# A nanobody against a DUF721 domain-containing protein

The target is a DUF721 domain-containing protein from a Chloroflexota bacterium, and the sequence used here may cover just one domain of it.

Target sequence: MGAGDRPSRSFAVEEAASALQRALLTCIGPGAAEQIALAQARLAWQEVTTEAGLARGPLHSRLTRISNGAARIEASDSMLAGELRLRADALAWAANRRMEDRPGASLRITSLTIVVGRGDRSGSL

Starting nanobody (VHH) sequence: QLQLVESGGGLVQAGGSMRLSCAASRNPILGYMGWHRQAPGKQRELVAKIEFDEINYADSVKGRFTISRDNTKNTVYLQMNSLKVEDTAVYYCAAEILFSGQFYWGQGTQVTVSS

Predicted structure:
Amino acid sequence: MGAGDRPSRSFAVEEAASALQRALLTCIGPGAAEQIALAQARLAWQEVTTEAGLARGPLHSRLTRISNGAARIEASDSMLAGELRLRADALAWAANRRMEDRPGASLRITSLTIVVGRGDRSGSL
Amino acid sequence: QLQLVESGGGLVQAGGSMRLSCAASRNPILGYMGWHRQAPGKQRELVAKIEFDEINYADSVKGRFTISRDNTKNTVYLQMNSLKVEDTAVYYCAAEILFSGQFYWGQGTQVTVSS
């Protein structure tokens, strides 16, 4: 850190950078805000399932979309899908709690729709 | 590996107030946090709990005790008002990491209410 930037993180420089960053975020359109919210929900889902021991080795699931609070979850196999259905309310609760106070995490999960994915069916592009 | 550390216990006169705190050593998702107590010669009993978003109290403490949690960290509090001599006990914090099936217990903190 240079001599001119040392004291208190150079208030004028740090404040100007923060103001510019906030101004750019204000210009984000509704489509971008929705994409950020979905990304935050996907991240929260991945974190919660990892903490729950439901995301290891070939065992995994993905939150693919949320519509009116209904989150679509693709599970790697039918045994995991059953486990997720059994714990659906607790998993939704944990994901929403994880998203509290996260920037851009405006979506909330009120129910899960769990389906079994084929995993490597990438040919459906 | 989850450690629960109680604090805030001690000696207080009847009618007084005291606040207990319980902090978890890590920040996992705790679906259950609660307070139990054990008086000499008695079985450990539930005092107050938060399970997900639902709060419950033992009948003997309703209206006098308030349980709360700090949502930004895994800390639970027990505010004890209008204390009585019969509230004298070792108070234990208990928690369950979501989906673990295991309860974790603190070492306890002594609360003594003198008349």

The site on the target is mostly helical. One stretch supplies Val48, Glu51 and Ala52. Another supplies Arg87, Asp89, Ala90, Leu91, Trp93, Ala94, Arg97 and Arg98, followed by Glu100 and Asp101 in a loop. All structures and outcomes described here are computed predictions, with no binding measurements behind them.

The starting binder uses all three of its complementarity-determining regions (CDRs). Ile29 in CDR1 rests against target Trp93 and Arg98. In CDR2, Phe52 lies against target Ala90 and Trp93, and Asp53 forms a hydrogen bond to that tryptophan. Phe99 in CDR3 meets target Ala52, Arg87, Ala90 and Leu91. In the framework, Arg69 sits near the like charge of target Arg97.

Residues are numbered sequentially along each chain, without an antibody numbering scheme. Every mutation is in the binder, and each mutant is built from and compared with the baseline, the best design so far.

## The CDR1 edge

Pro28→Ile is predicted to be tolerated, with no clear gain or loss. The proline has no consistent contact with the target, whereas isoleucine reaches target Glu51. An added contact need not improve a design, perhaps especially when it sets a hydrocarbon beside a charged residue. The baseline keeps Pro28.

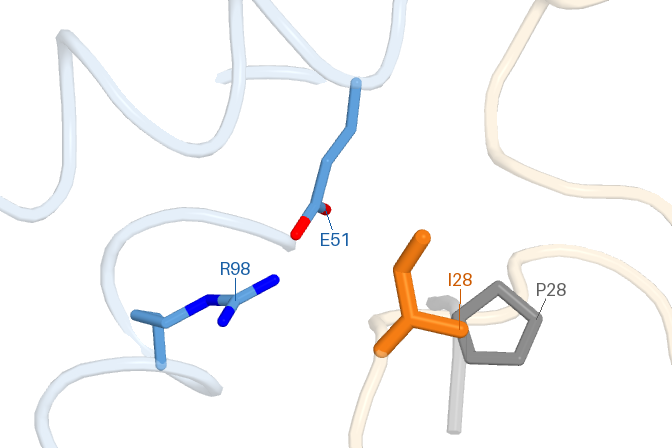
Pro28→Ile, with the old side chain in gray, the new one in orange, and target Glu51 and Arg98 in blue. Here and below, any dashes link polar atoms that lie close in one sampled model; a bond that most other predictions lack is treated as absent in the text.

## The aromatic side chains of CDR3 and CDR2

Phe99→Asn is predicted to be damaging. The phenylalanine ring lies among target Ala52, Arg87, Ala90 and Leu91, bridging both helical stretches. With asparagine, the binder cannot be placed reliably, so its new contacts are unknown. A short polar amide is probably a poor match for this largely nonpolar patch.

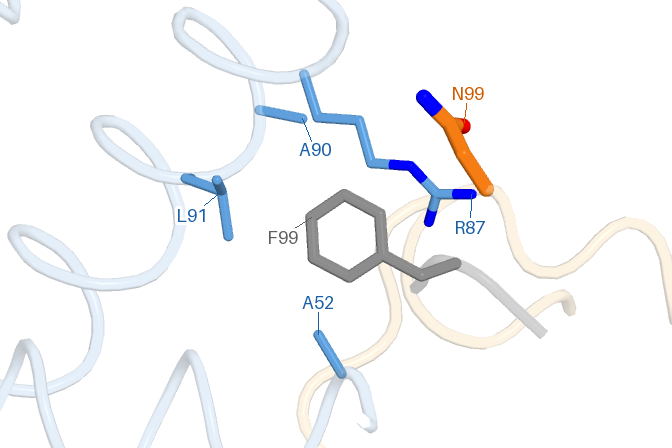
Phe99→Asn overlaid on the baseline pose, with target Ala52, Arg87, Ala90 and Leu91.

With Phe52→Gly, predicted binding is weaker. Glycine has no side chain to replace the ring against target Ala90 and Trp93, and the modelled complex becomes uncertain. Lost packing and a more flexible CDR2 could both contribute.

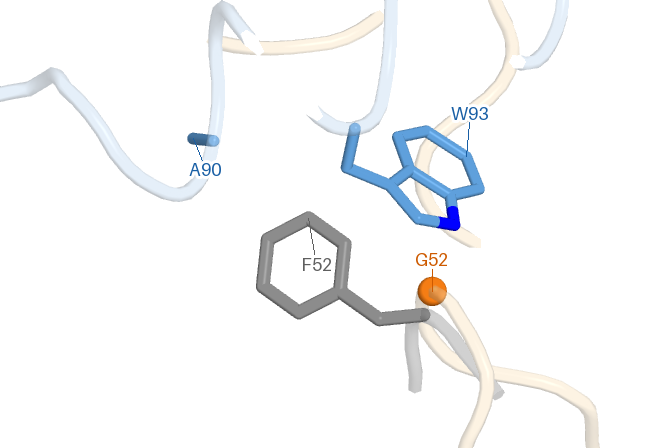
Phe52→Gly beside target Ala90 and Trp93.

## CDR1 and CDR3 along the target helices

Leu30→Ile + Leu98→Gly underperforms in silico. In the baseline, binder Leu30 only grazes target Trp93, while binder Leu98 brushes target Ala90, Trp93 and Ala94. The mutant has no dependable docking geometry. Removing a side chain is the more drastic change, but this pair cannot tell us which mutation is responsible.

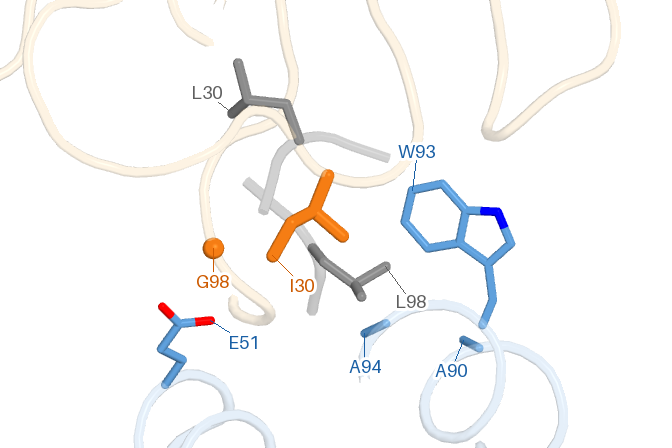
Leu30→Ile + Leu98→Gly overlaid on the baseline pose, with target Glu51, Ala90, Trp93 and Ala94.

For Gly31→Ala + Phe99→Val, predicted binding is weaker. Alanine adds a methyl group where CDR1 skims target Trp93, and valine shortens the side chain that spans target Ala52 and Leu91. No clear binding arrangement emerges. Hydrophobicity without reach may be insufficient at binder position 99, although the alanine could also be at fault.

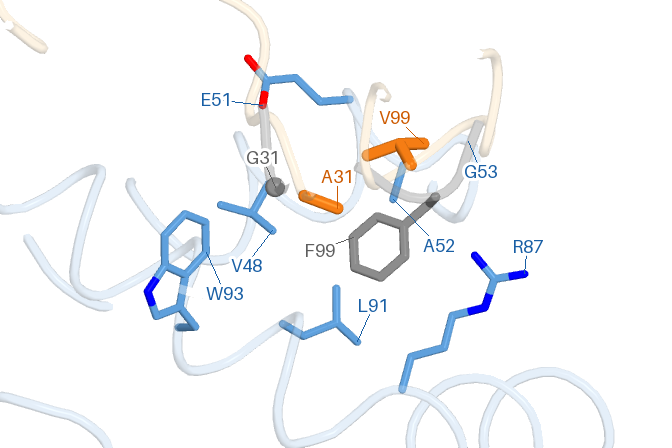
Gly31→Ala + Phe99→Val overlaid on the baseline pose, with target residues including Ala52, Arg87, Leu91 and Trp93.

Leu30→Phe + Phe99→Gln is predicted to be damaging. A ring appears at a CDR1 position that is marginal to target Trp93, while the well-packed CDR3 ring gives way to an amide. The binder's placement is unresolved. The result echoes Phe99→Asn, though the effect of glutamine is not isolated.

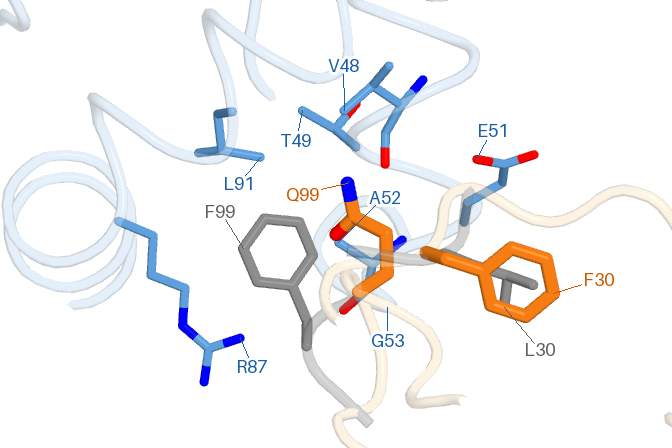
Leu30→Phe + Phe99→Gln overlaid on the baseline pose, with target residues including Val48, Glu51, Ala52, Arg87 and Leu91.

On its own, Leu98→Ala underperforms in silico. The leucine makes only light contact with target Ala90, Trp93 and Ala94, yet trimming it leaves no convincing complex. Those contacts hardly explain the loss. The side chain may help shape CDR3 or position its neighbor Phe99.

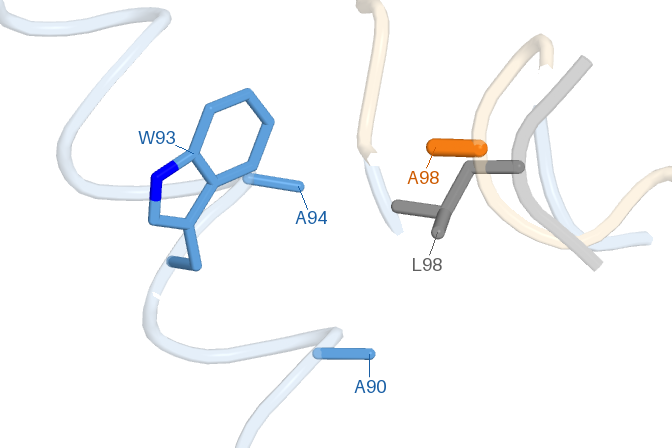
Leu98→Ala near target Ala90, Trp93 and Ala94.

Gly31→Tyr + Leu98→Phe gives weaker predicted binding. Both original residues sit at the fringe of target Trp93, and with rings in their place the binder finds no well-defined position. Crowding is a plausible cause, and either ring could produce it.

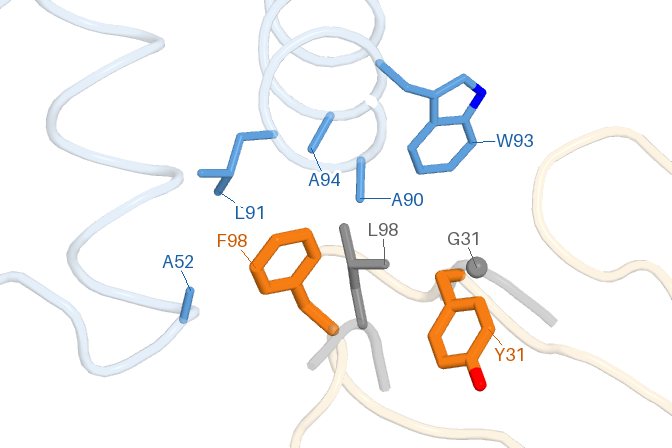
Gly31→Tyr + Leu98→Phe with target Ala52, Ala90, Leu91, Trp93 and Ala94.

The pair Gly31→Leu + Phe99→Tyr is predicted to be damaging. Leucine adds bulk where glycine just reaches target Trp93. Tyrosine keeps the ring used against target Ala52 and Leu91 but adds a hydroxyl, which is costly to bury without a partner. The structure is too uncertain to favor either explanation.

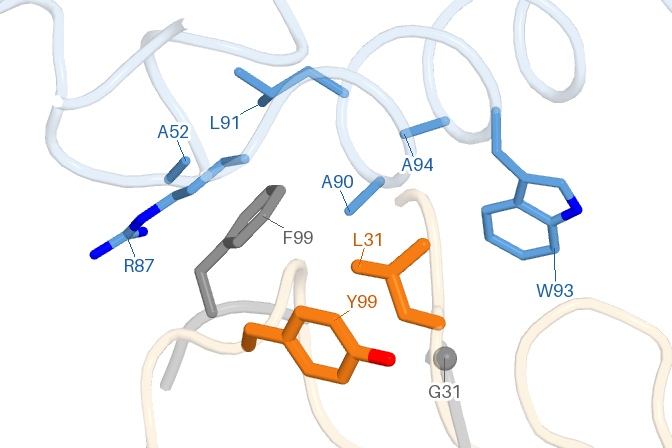
Gly31→Leu + Phe99→Tyr with target Ala52, Arg87, Ala90, Leu91, Trp93 and Ala94.

Phe99→Glu underperforms in silico. Because the ring touches target Arg87, a salt bridge might seem within reach, but no reliable complex is predicted. The ring's other partners are nonpolar, and stripping water from a carboxylate beside them would be expensive. The starting design remains the baseline.

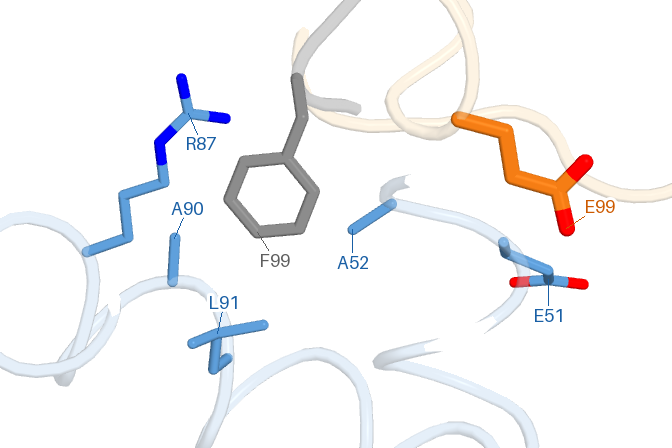
Phe99→Glu overlaid on the baseline pose, with target Glu51, Ala52, Arg87, Ala90 and Leu91.

## Position 52 in CDR2, with the CDR1 edge

Phe52→Arg is predicted to be advantageous and enters the baseline. Arginine lies against target Ala90 and Trp93 just as phenylalanine does, so the contact partners alone do not explain the gain. Its long side chain can preserve packing while offering a positive charge to the tryptophan ring or nearby target Asp89. That electrostatic benefit is an inference, since no salt bridge is identified.

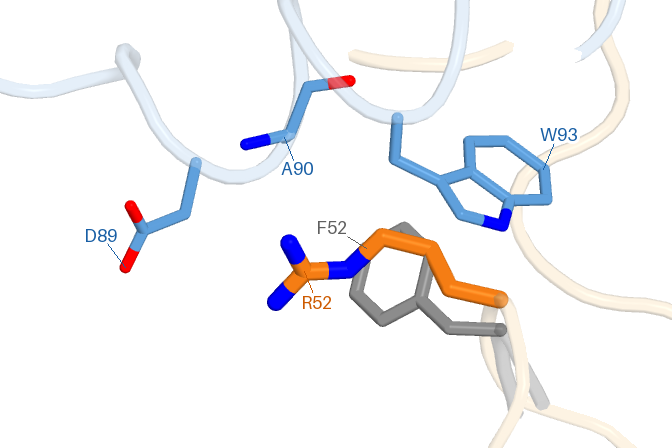
Phe52→Arg with target Asp89, Ala90 and Trp93.

Predicted binding is weaker for Pro28→Thr + Arg52→Tyr. In the baseline, binder Pro28 lightly brushes target Glu51 and Arg98, and binder Arg52 rests on target Ala90 and Trp93. The mutant cannot be positioned with confidence. It gives up both proline's rigidity and arginine's charge, and either could matter.

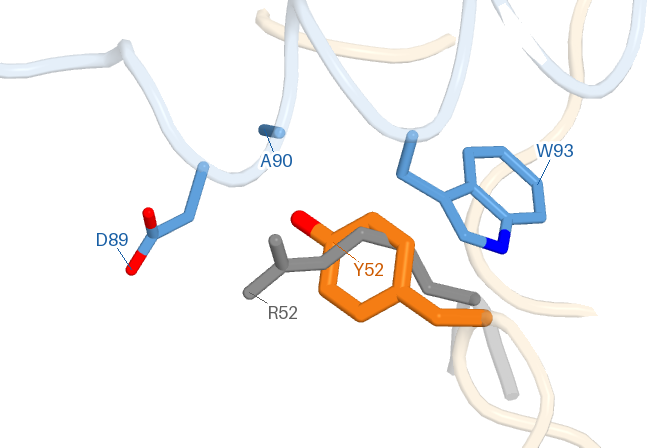
The Arg52→Tyr mutation of the pair, with target Asp89, Ala90 and Trp93.

Arg52→Tyr alone underperforms in silico. This time the contacts can be read: tyrosine still meets target Ala90 and Trp93, and binder Ile29 even gains contact with target Glu51. Both aromatic residues tried here therefore trail arginine despite sharing its partners, which suggests that its charge or flexibility is useful.

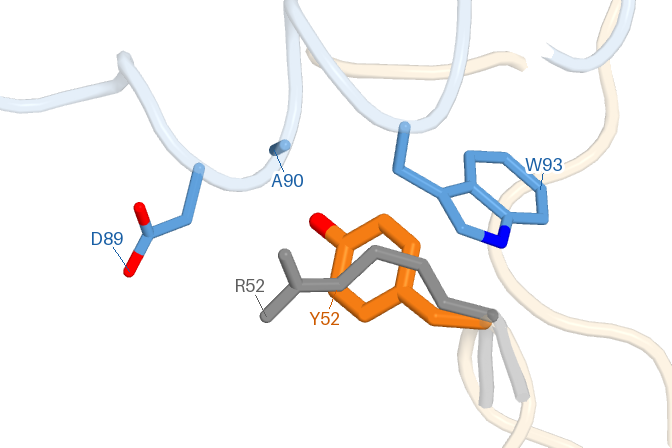
Arg52→Tyr as a single mutation, with target Asp89, Ala90 and Trp93.

Ile29→His + Arg52→Ile is predicted to be severely damaging. The baseline packs binder Ile29 against target Arg98 and binder Arg52 against target Ala90 and Trp93, while the mutant has no trustworthy placement. A more polar residue in CDR1 and a shorter, uncharged one in CDR2 may disturb both loops at once, but their shares cannot be separated. The baseline retains Ile29 and Arg52.

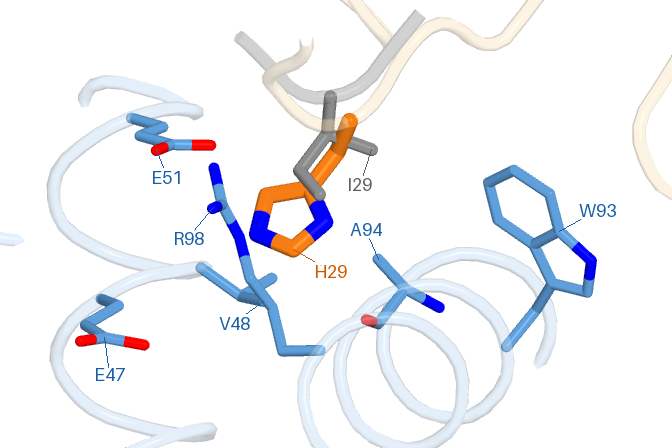
The Ile29→His mutation overlaid on the baseline pose, with target residues including Glu51, Trp93, Ala94 and Arg98.

## CDR3 and CDR1 around target Trp93

Gly31→Lys + Leu98→Ile outperforms the baseline in silico, and both mutations are carried forward. Lysine, like glycine, only skims target Trp93. Isoleucine packs against target Ala90 and Trp93, where leucine merely brushes target Ala90 and Ala94. Meanwhile, binder Phe99 loses target Arg87 and gains target Val48, Glu51 and Ala94. A better seating of that ring may explain the improvement, though neither mutation can take the credit alone.

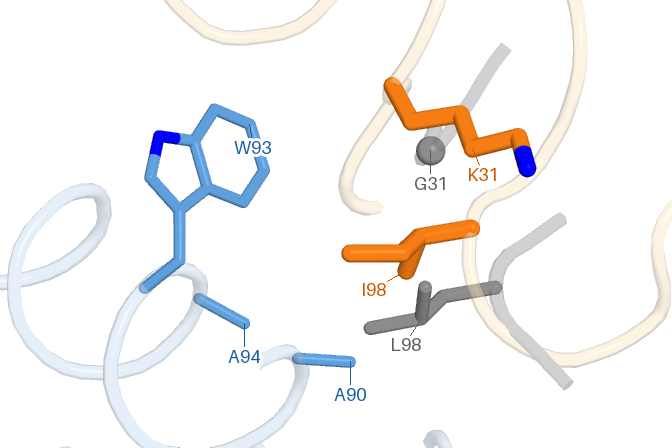
Gly31→Lys + Leu98→Ile with target Ala90, Trp93 and Ala94.

With Ile98→Thr, predicted binding is far weaker. Isoleucine sits against target Ala90 and Trp93, whereas the threonine mutant yields no credible arrangement. Both residues branch at the beta carbon, but threonine is smaller and carries a hydroxyl. Together with Leu98→Ala, this suggests that the position needs enough nonpolar bulk. The baseline is unchanged.

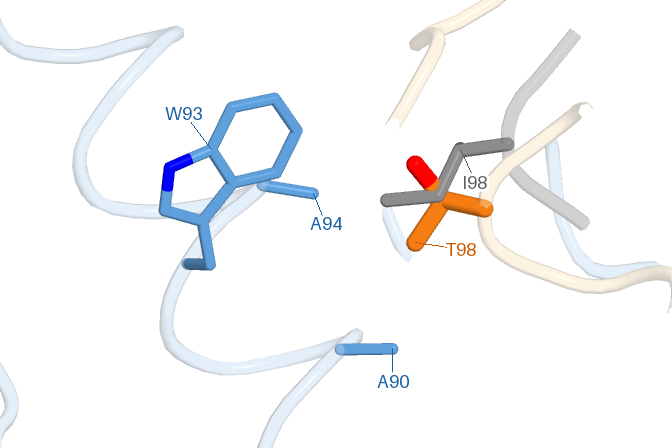
Ile98→Thr beside target Ala90, Trp93 and Ala94.

Ile97→Val + Ile98→Leu is predicted to be strongly advantageous and becomes the baseline. Neither residue at binder position 97 makes lasting contact with the target. At binder position 98, leucine keeps the packing against target Trp93 but not that against Ala90. These contacts do not account for so large a gain. The smaller valine may let CDR3 settle differently, but it is never tested alone.

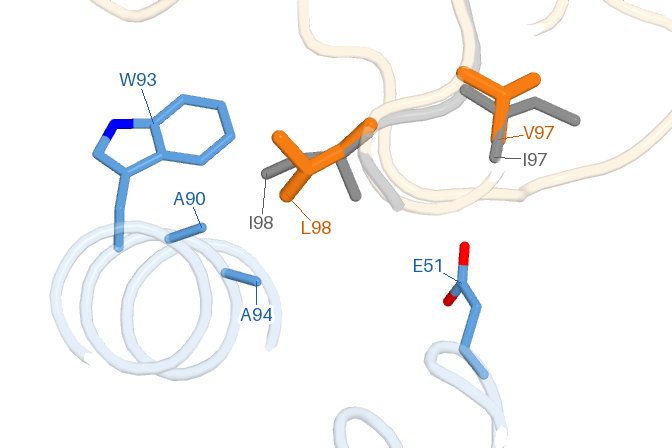
Ile97→Val + Ile98→Leu with target Glu51, Ala90, Trp93 and Ala94.

## The whole interface

This last mutant is the best design overall and far outperforms the start in silico. Its net changes are Gly31→Lys + Phe52→Arg + Ile97→Val, with binder position 98 back at leucine. The predicted interface carries moderate confidence.

Final sequence: QLQLVESGGGLVQAGGSMRLSCAASRNPILKYMGWHRQAPGKQRELVAKIERDEINYADSVKGRFTISRDNTKNTVYLQMNSLKVEDTAVYYCAAEVLFSGQFYWGQGTQVTVSS

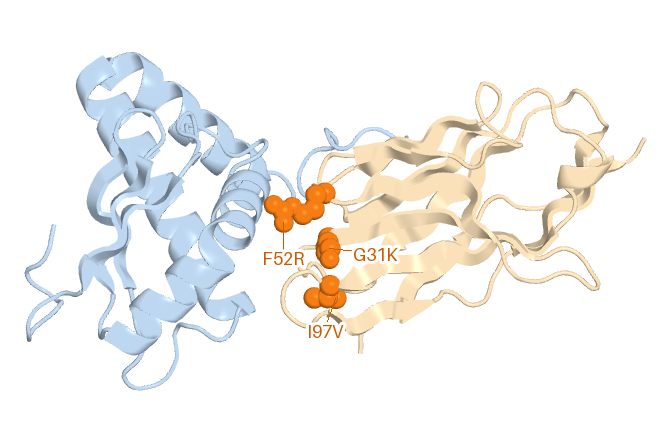
The final complex, with the target in pale blue, the binder in pale orange, and the side chains that differ from the start as orange spheres.

The predictions favor a binder that surrounds target Trp93 and covers the neighboring nonpolar patch. In CDR3, they favor Phe99, which lies against target Val48, Glu51, Ala52, Leu91 and Ala94, and a sizable aliphatic residue at position 98, leucine or isoleucine, against the tryptophan. In CDR2, arginine is preferred at position 52, alongside Asp53, which both packs against and hydrogen-bonds to target Trp93.

In CDR1, the best design keeps the aliphatic Ile29 against target Glu51, Trp93, Ala94 and Arg98. Backbone hydrogen bonds link binder Ile29 to target Glu51 and binder Asn27 to target Arg98. From the framework, Asn71 hydrogen-bonds to target Arg97 and Glu100, Thr72 touches target Asp101, and Arg69 remains near the like charge of target Arg97. These framework residues, like binder Asn27 and Asp53, are never varied, so their preferences are unknown. Binder Lys31 and Val97 are favored in combination despite having little direct contact.

The predictions argue against polar or acidic replacements for binder Phe99, small or polar residues at position 98, and glycine or an aromatic ring in place of Arg52. They also advise against judging a mutation by its contacts alone, since a lightly touching side chain can matter and an added contact can bring no benefit.